The target is a Roadblock/LAMTOR2 domain-containing protein from Archaea, and the sequence used here may be one domain of a longer protein. The binder is a minibinder of 82 residues. Everything said below about structure or binding is a computed estimate from a structure prediction model, not a laboratory measurement.

Target sequence: MSELSAVKSALDRIEAMEHVTDAALISRGGMFVMGSTPAEAHRETFSAMCAIILGAGQTVTADMRDRMERVKVMMGEKDLILMGAGPKYLVAVTSDSGVDEDKLDLEARDLTDRIESVL

The site combines a helical face with nearby loops. The helices supply R43, E44, T45, A48, M49, A51, I52, G55 and T59, a strand supplies S27, and the loops supply R28, G29, G30, M31, H42 and K88. It therefore offers a nonpolar patch around M49 and I52, small residues that leave room for a neighbour, and charged or polar groups at its edges.

Starting binder sequence: MTAREIFDELLMLIQENGAKGFKLDAKYMLKVALGIEKGDEEEVEKVMKEFLKELRKYFYDDNKEMRELYEELKKLLEEEDN

Folding the sequences together gives this model.
């Protein structure tokens, strides 16, 4: 079994979660890797902006000597949730407020484990 | 590695340098993404060259991996000019 297909399968599970509309794997350098981005968004700019947002959060929380778990941008009808996926990647999830965040955390950890087994 | 992949690795390497690293990262992540979105290969190359100049000025001596990636990207960008 391809290790890359295991990563895609894990990301597909996140995308398939109830209340989730998009899930994207993005490098911490802002490069889109795989998954889906909101139809309204330009994929490359969306990916770069997600990495910028996460990086700002990590910069601020490191100065406060605390660990950042996720960044959540709450919009009128959607939430954008950004989570680290190991040292080189992040996952960007678009959802509504009903998403099961505990399950999302577990699925993001599984995705991270799969990414690290490939690299 | 492609030029884009090397550029991406360099961006990730400087993230450990706090706000100074973040400032450079954010600027060049956005500039390169805009160039790619427009399909403007010359602008993308120009942005990457600008990034290398700033990287060399502030971060070049940080570690061996950064120096090696810097030199490889510089080489690839010069080959595309020819």
């Amino acid at each position: 079994m391809s290790e890359l297909s295991a990563v895609k399968s894990a990301l597909d599970r996140i995308e398939a979660m109830e209340h989730v509309t998009d899930a994207a794997l993005i490098s911490r350098g802002g490069m889109f890797v795989m998954g889906s981005t909101p139809a309204e968004a330009h994929r490359e700019t969306f990916s770069a902006m997600c990495a910028i947002i996460l990086g700002a959060g990590q910069t601020v929380t490191a100065d406060m000597r605390d660990r950042m778990e996720r960044v959540k941008v709450m919009m009128g009808e959607k939430d954008l949730i950004l989570m680290g996926a190991g040292p080189k990647y992040l996952v960007a999830v678009t959802s509504d407020s009903g998403v099961d965040e505990d399950k999302l955390d577990l699925e993001a950890r599984d995705l991270t484990d799969r990414i690290e087994s490939v690299l | 590695m492609t030029a884009r992949e090397i550029f991406d690795e360099l961006l990730m390497l400087i993230q450990e340098n706090g706000a100074k690293g973040f400032k450079l990262d954010a600027k060049y992540m956005l500039k390169v993404a805009l160039g790619i979105e427009k399909g403007d290969e010359e602008e993308v190359e120009k942005v990457m060259k600008e990034f290398l100049k700033e990287l060399r000025k502030y971060f070049y001596d940080d570690n061996k991996e950064m120096r090696e990636l810097y030199e490889e990207l510089k080489k690839l960008l010069e080959e595309e000019d020819n």

In the starting model, binder helix 1 lies along the loops. Its D8 hydrogen-bonds to target S27, its E9 forms a salt bridge with target K88, and its Q15 hydrogen-bonds to the backbone of target R28. Binder helix 2 covers the target's helical face, with F22, A26, M29 and L30 on the nonpolar patch and E37 bonded to target H42 and T45.

## Design 1: I36M

The edit I36M, in binder helix 2, is predicted to impair binding. I36 rests against target E44 in the starting design. The model gives no reliable placement for M36, so its contacts cannot be read. Both side chains are nonpolar, and the contacts do not explain the loss. The starting design remains the running best.

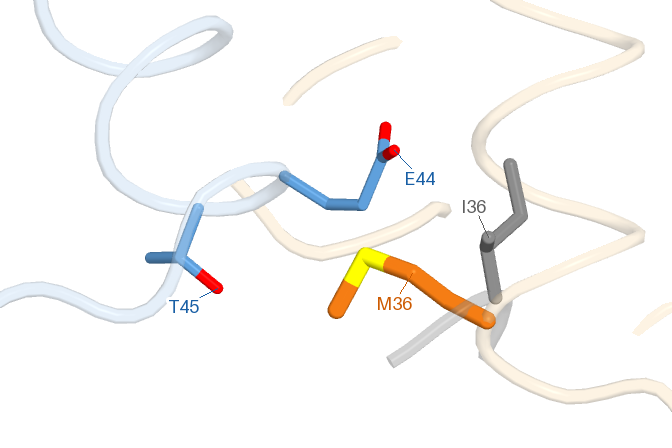
Close-up of I36M laid onto the earlier design's pose, with the old side chain in gray, the new one in orange and target residues E44 and T45 in blue. Only one of the repeated predictions is pictured each time, with dashes for its possible hydrogen bonds; some don't hold up in repeat predictions, and the text doesn't count them.

## Design 2: R4Y

R4Y, near the start of binder helix 1, comes out behind in the prediction. R4 lies against target M31 in the running best, while Y4 has no dependable position in the model. The edit trades a long, positively charged side chain for an aromatic one, and the loss may reflect the missing charge or reach. The starting design is kept.

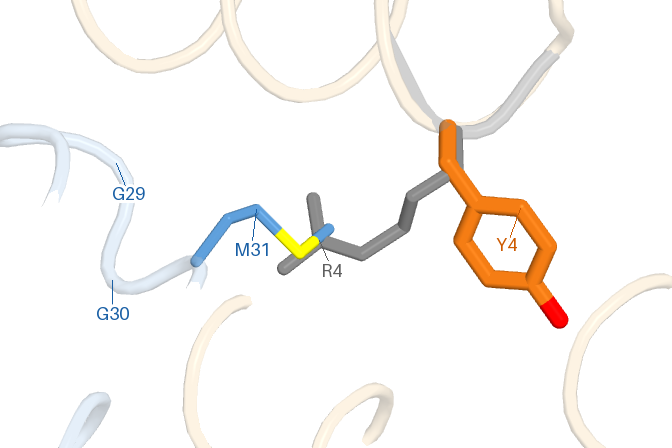
Close-up of R4Y with target residues G29, G30 and M31.

## Design 3: E9D and A33V

With E9D in helix 1 and A33V in helix 2, the binder is predicted to bind much worse. E9 makes the salt bridge to target K88, and A33 sits against target E44. Neither new side chain is placed with confidence. Aspartate keeps the negative charge but is shorter, so it may reach K88 less well. The edits came together, so their shares of the loss cannot be separated. The running best is unchanged.

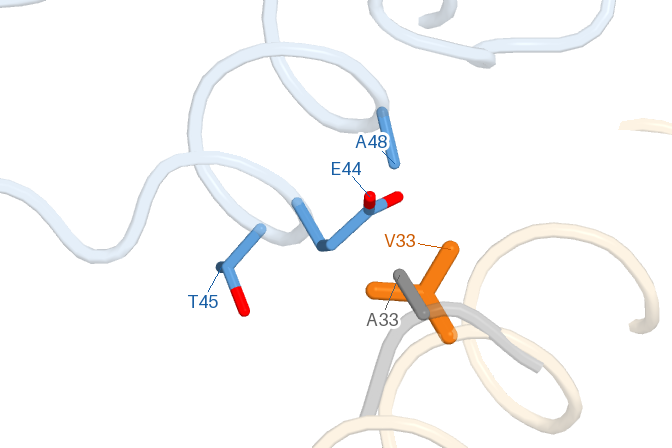
Close-up of A33V with target residues E44, T45 and A48.

## Design 4: M12I

The single edit M12I, in binder helix 1, is predicted to improve binding. M12 touches target R28 and K88, and I12 touches the same two residues. The gain therefore does not come from a new partner. Isoleucine is the more compact and less flexible side chain, which may suit this spot better. The design with I12 becomes the running best.

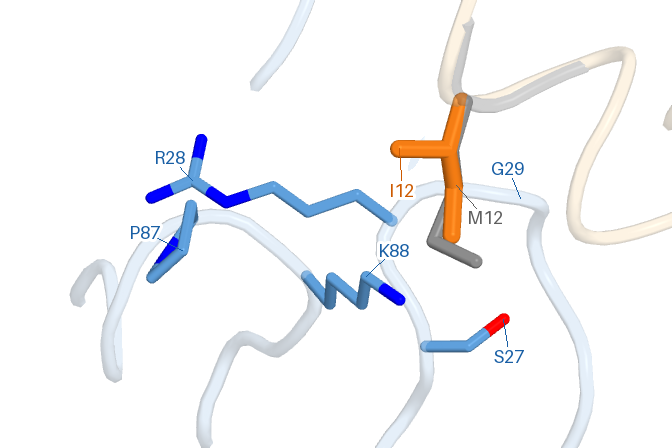
Close-up of M12I with target residues S27, R28, G29, P87 and K88.

## Design 5: E5K, L11F and F22M

E5K and L11F in helix 1, joined by F22M in helix 2, are predicted to destabilize the complex strongly. Beforehand, E5 only grazes target M31, L11 lies on target G29, and F22 covers target I52, G55 and A56. None of the three replacements has a trustworthy pose. One possible factor is the loss of the aromatic ring at position 22, but the trial cannot isolate it. The design with I12 is retained.

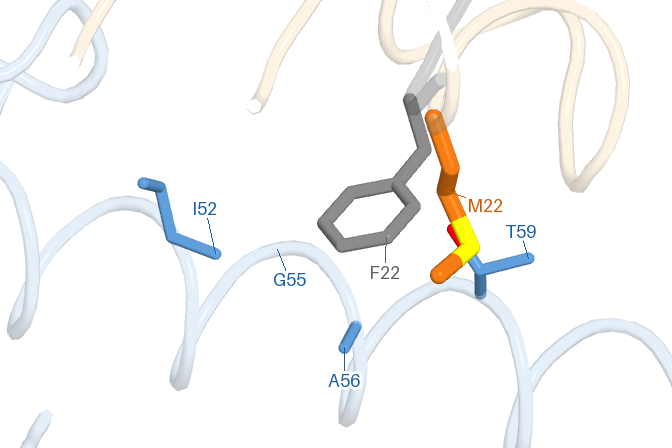
Close-up of F22M with target residues I52, G55, A56 and T59.

## Design 6: L30P

L30P, in binder helix 2, comes out ahead in the prediction. In the running best, L30 has only marginal contact with target M49 and I52; P30 sits firmly against both. Elsewhere, E37 gains a hydrogen bond to the backbone of target T45, while Q15 loses its packing on R28 and A26 its packing on I52. A compact, nonpolar proline probably fits this patch well, although proline is usually a poor choice inside a helix. P30 is carried forward.

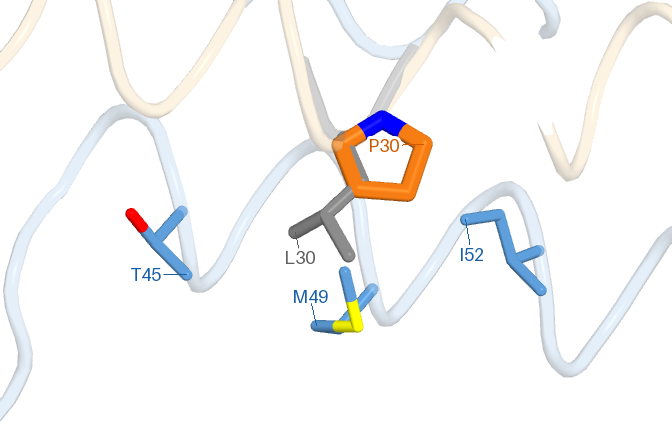
Close-up of L30P with target residues T45, M49 and I52.

## Design 7: L34I and E37D

Both edits, L34I and E37D, fall in binder helix 2, and together they are predicted to improve binding. L34 has no steady target contact, and I34 gains only a slight one with T45. At position 37, glutamate bonds to the side chains of target H42 and T45 and to the backbone of T45. Aspartate gives up the bond to H42 but adds one to the backbone of E44, keeping both bonds to T45. M29 also gains contact with target G30 and A48. The shorter acid may suit this edge better, though L34I could contribute. Both edits join the running best.

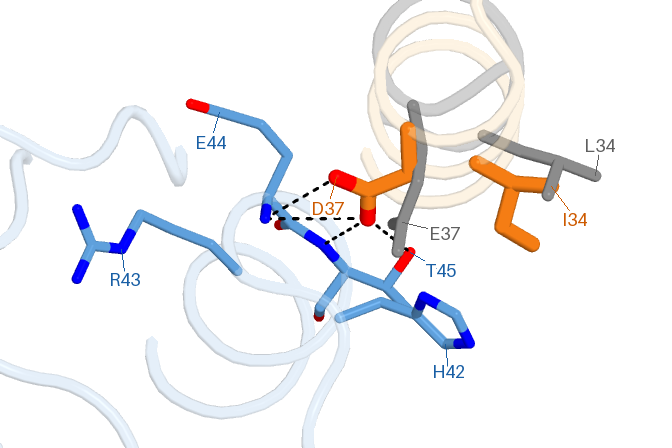
Close-up of L34I and E37D with target residues H42, R43, E44 and T45.

## Design 8: I12M and A19E

I12M restores the original methionine in helix 1, and A19E adds a charge in helix 2; the pair is predicted to impair binding. M12 still touches target R28 and K88, as I12 does. A19 grazes target T59, whereas E19 has no lasting contact, and F22 loses target G55. The result agrees with the earlier preference for isoleucine at position 12, but A19E may account for some or all of the loss. The running best stands.

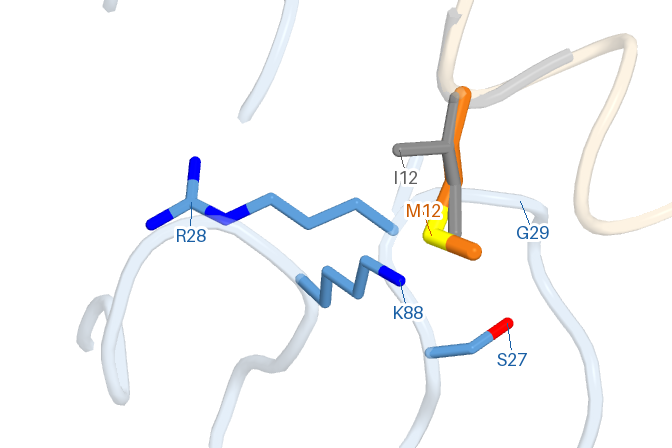
Close-up of I12M with target residues S27, R28, G29 and K88.

## Design 9: E9L, Q15K and A33L

Three edits, E9L and Q15K in helix 1 and A33L in helix 2, leave the design far behind in the prediction. E9 holds the salt bridge to target K88, Q15 bonds to the backbone of target R28, and A33 lies on target E44. No replacement is modelled with confidence. Leucine has no charge with which to pair with K88, a likely cost, but the other edits may matter as much. Nothing is carried forward.

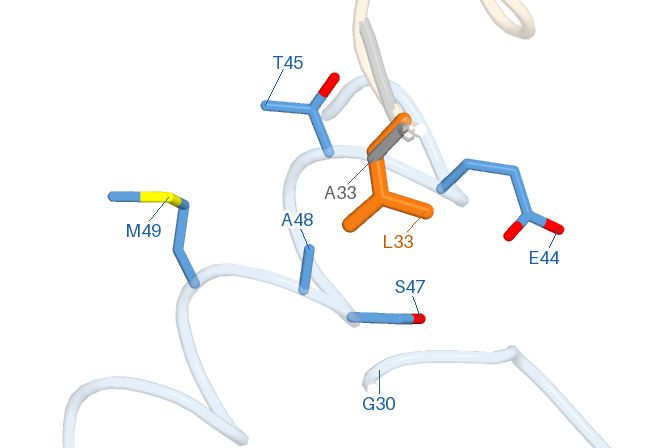
Close-up of A33L laid onto the earlier design's pose, with target residues G30, E44, T45, S47, A48 and M49.

## Design 10: L11F, F22Q and I34S

L11F in helix 1, with F22Q and I34S in helix 2, is predicted to bind worse. F11 keeps the contact with target G29, and S34 grazes T45 just as I34 does. Q22 still touches target G55 and A56 but loses I52, and M29 lets go of G30 and A48. A polar glutamine is probably a weaker partner than an aromatic ring for nonpolar I52. Still, the three edits were not tested apart. The running best does not change.

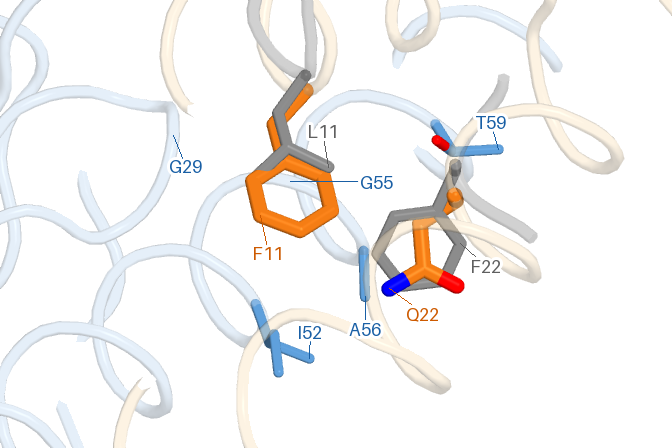
Close-up of L11F and F22Q with target residues G29, I52, G55, A56 and T59.

## Design 11: P30S, I36L and D37N

P30S, I36L and D37N, all in helix 2, are together predicted to weaken binding greatly. S30 has only a faint hold on target M49 and I52, where P30 is well seated. L36 keeps the contact with E44. N37 retains H42 and the bond to the T45 side chain, but loses its contact with E44 and its bonds to the backbone of E44 and T45. M29 and A33 also lose contacts, while A26 regains I52. Small, polar serine likely suits the nonpolar patch less well, though its share is unknown. The running best keeps P30, I36 and D37.

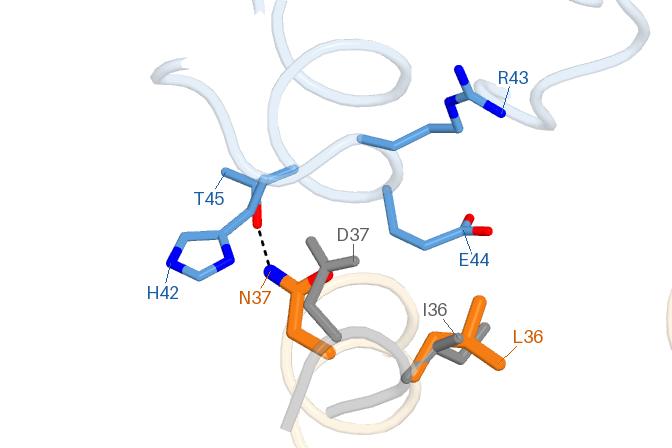
Close-up of I36L and D37N with target residues H42, R43, E44 and T45.

## Design 12: L13A, F22W and K23A

L13A in helix 1, with F22W and K23A in helix 2, is predicted to stabilize the complex. Positions 13 and 23 have no steady target contact before or after. W22 keeps target I52 and G55, gains A51 and gives up A56, while R4 gains a hydrogen bond to the backbone of G29. The larger aromatic surface of tryptophan may help on this patch, but the alanine edits could act through the binder itself. All three are carried forward.

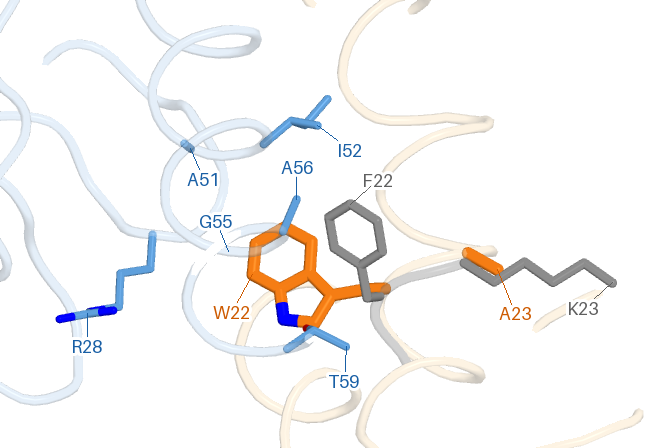
Close-up of F22W and K23A with target residues R28, A51, I52, G55, A56 and T59.

## Design 13: L24V, I36M and Y58K

L24V and I36M in helix 2, together with Y58K in helix 3, come out ahead in the prediction. Positions 24 and 58 make no steady contact with the target in either version, and M36 touches target E44 just as I36 does. The contacts do not explain the gain. I36M alone was predicted to be harmful in the starting design, so its effect may depend on its surroundings, or the other edits may outweigh it. The three edits enter the running best.

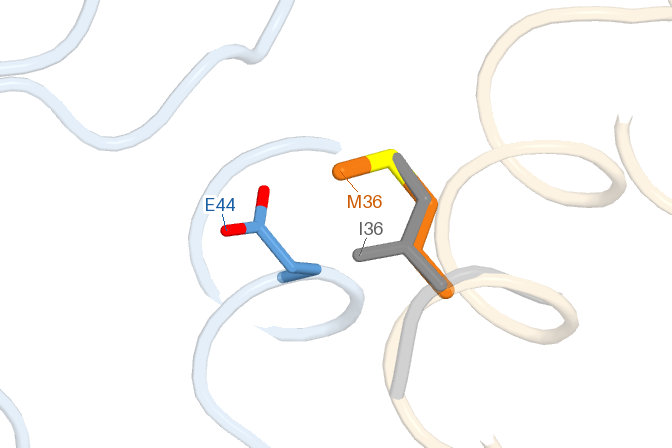
Close-up of I36M with target residue E44.

## Design 14: D37N

D37N, tested alone in helix 2, is predicted to impair binding severely. N37 still lies against target H42 and E44 and still bonds to the T45 side chain. It loses the hydrogen bonds to the backbone of E44 and T45, and W22 loses its contact with I52. Asparagine is close to aspartate in size but neutral, so the negative charge itself appears to matter here. D37 stays.

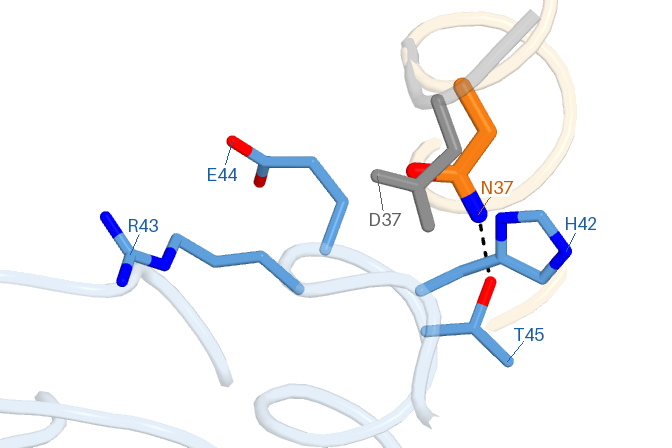
Close-up of D37N with target residues H42, R43, E44 and T45.

## Design 15: M29A and D37E

The helix 2 pair M29A and D37E is predicted to bind far worse. M29 covers target G29, G30, A48 and I52, but A29 only brushes G29 and A48. E37 keeps contact with H42 and E44 and bonds to the backbone of R43, E44 and T45, yet loses the bond to the T45 side chain. R4 loses its bond to the backbone of G29, and A26 gains I52. Alanine is probably too small to fill the space of methionine, though D37E may share the blame. The running best is unaltered.

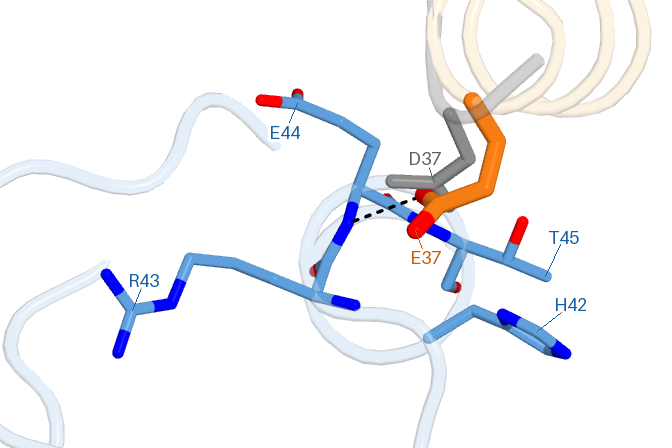
Close-up of D37E with target residues H42, R43, E44 and T45.

## Design 16: P30L

P30L, a lone edit that restores the original leucine in helix 2, falls far behind in the prediction. P30 touches target M49 and I52; L30 keeps only M49. W22 loses A51 and I52, M29 loses G30, and A26 gains I52. Leucine is nonpolar too, so polarity cannot be the cause; its different shape may disturb the neighbouring contacts. P30 is retained.

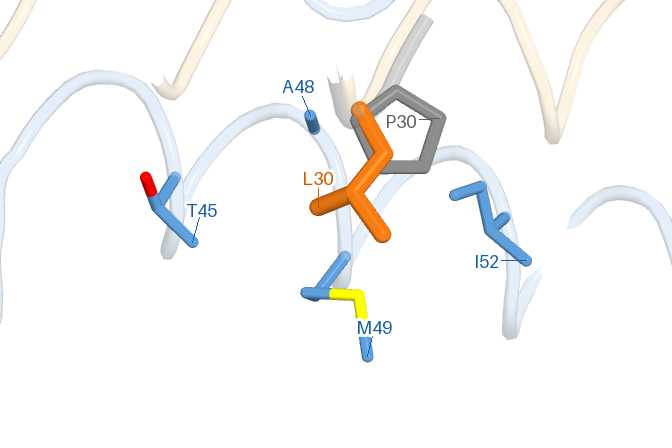
Close-up of P30L with target residues T45, A48, M49 and I52.

## Design 17: M29Y and A33K

M29Y and A33K, both in helix 2, are predicted to destabilize the complex greatly. M29 covers target G29, G30, A48 and I52, and A33 lies on E44. Neither Y29 nor K33 has a reliable pose. Lysine could in principle attract the negative charge of E44, but any such benefit does not rescue the pair. Tyrosine's bulky ring may be a poor fit for the methionine's place. The running best is again kept.

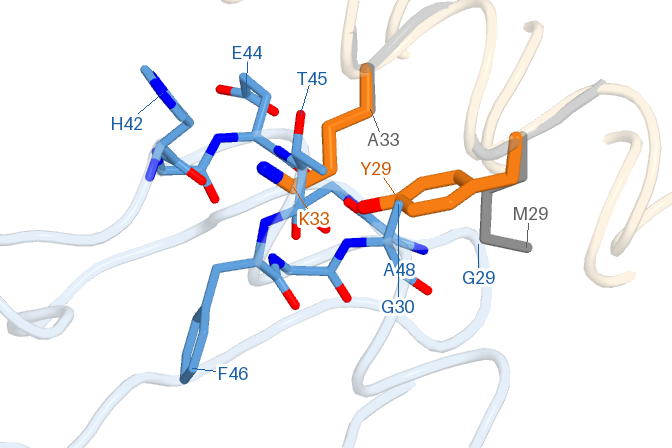
Close-up of M29Y and A33K laid onto the earlier design's pose, with target residues G29, G30, M31, H42, R43, E44, T45, F46, S47 and A48.

## The best design

The best design overall is the one reached with L24V, I36M and Y58K. It also carries M12I, L13A, F22W, K23A, L30P, L34I and E37D, and it is predicted to bind far better than the starting design.

Final binder sequence: MTAREIFDELLIAIQENGAKGWAVDAKYMPKVAIGMDKGDEEEVEKVMKEFLKELRKKFYDDNKEMRELYEELKKLLEEEDN

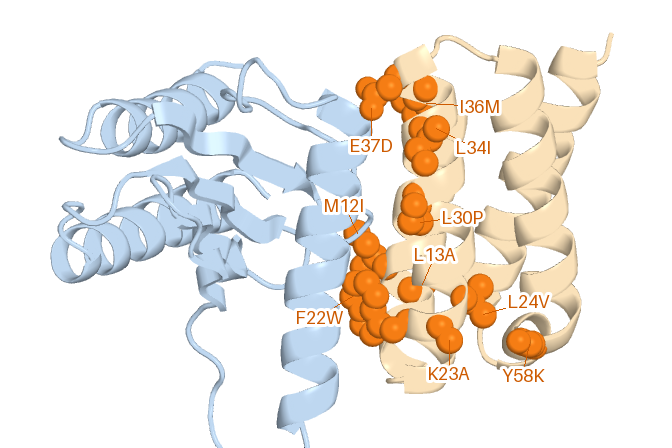
The whole final complex, with the target in pale blue, the binder in pale orange and the side chains that differ from the start as orange spheres.

## What this target wants from a binder

The predictions favor an acid at binder position 37, above all aspartate, beside target H42, E44 and T45. Neutral asparagine fails there even alone. Glutamate is workable in the earlier designs but looks less suitable. At position 30, proline is favored against target M49 and I52; leucine is clearly worse in direct comparison, and serine loses in company.

Position 22 seems to want a broad aromatic side chain over target A51, I52 and G55, with tryptophan the leading choice, while methionine and glutamine appear only in losing combinations. Methionine at position 29 is best left alone, since alanine and tyrosine both lose, each alongside another edit. Position 33 probably needs to stay small near target E44, because valine, leucine and lysine all sit in poor combinations.

On helix 1, isoleucine is favored at position 12 near target R28 and K88. Arginine at position 4 is worth keeping, as is glutamate at position 9, opposite K88, although the evidence at position 9 comes only from combined edits. Position 36 accepts a nonpolar side chain, but its best choice is unsettled. In short, the predictions favor keeping the acids near K88 and T45, filling the nonpolar patch with well-fitted side chains, and avoiding polar replacements there.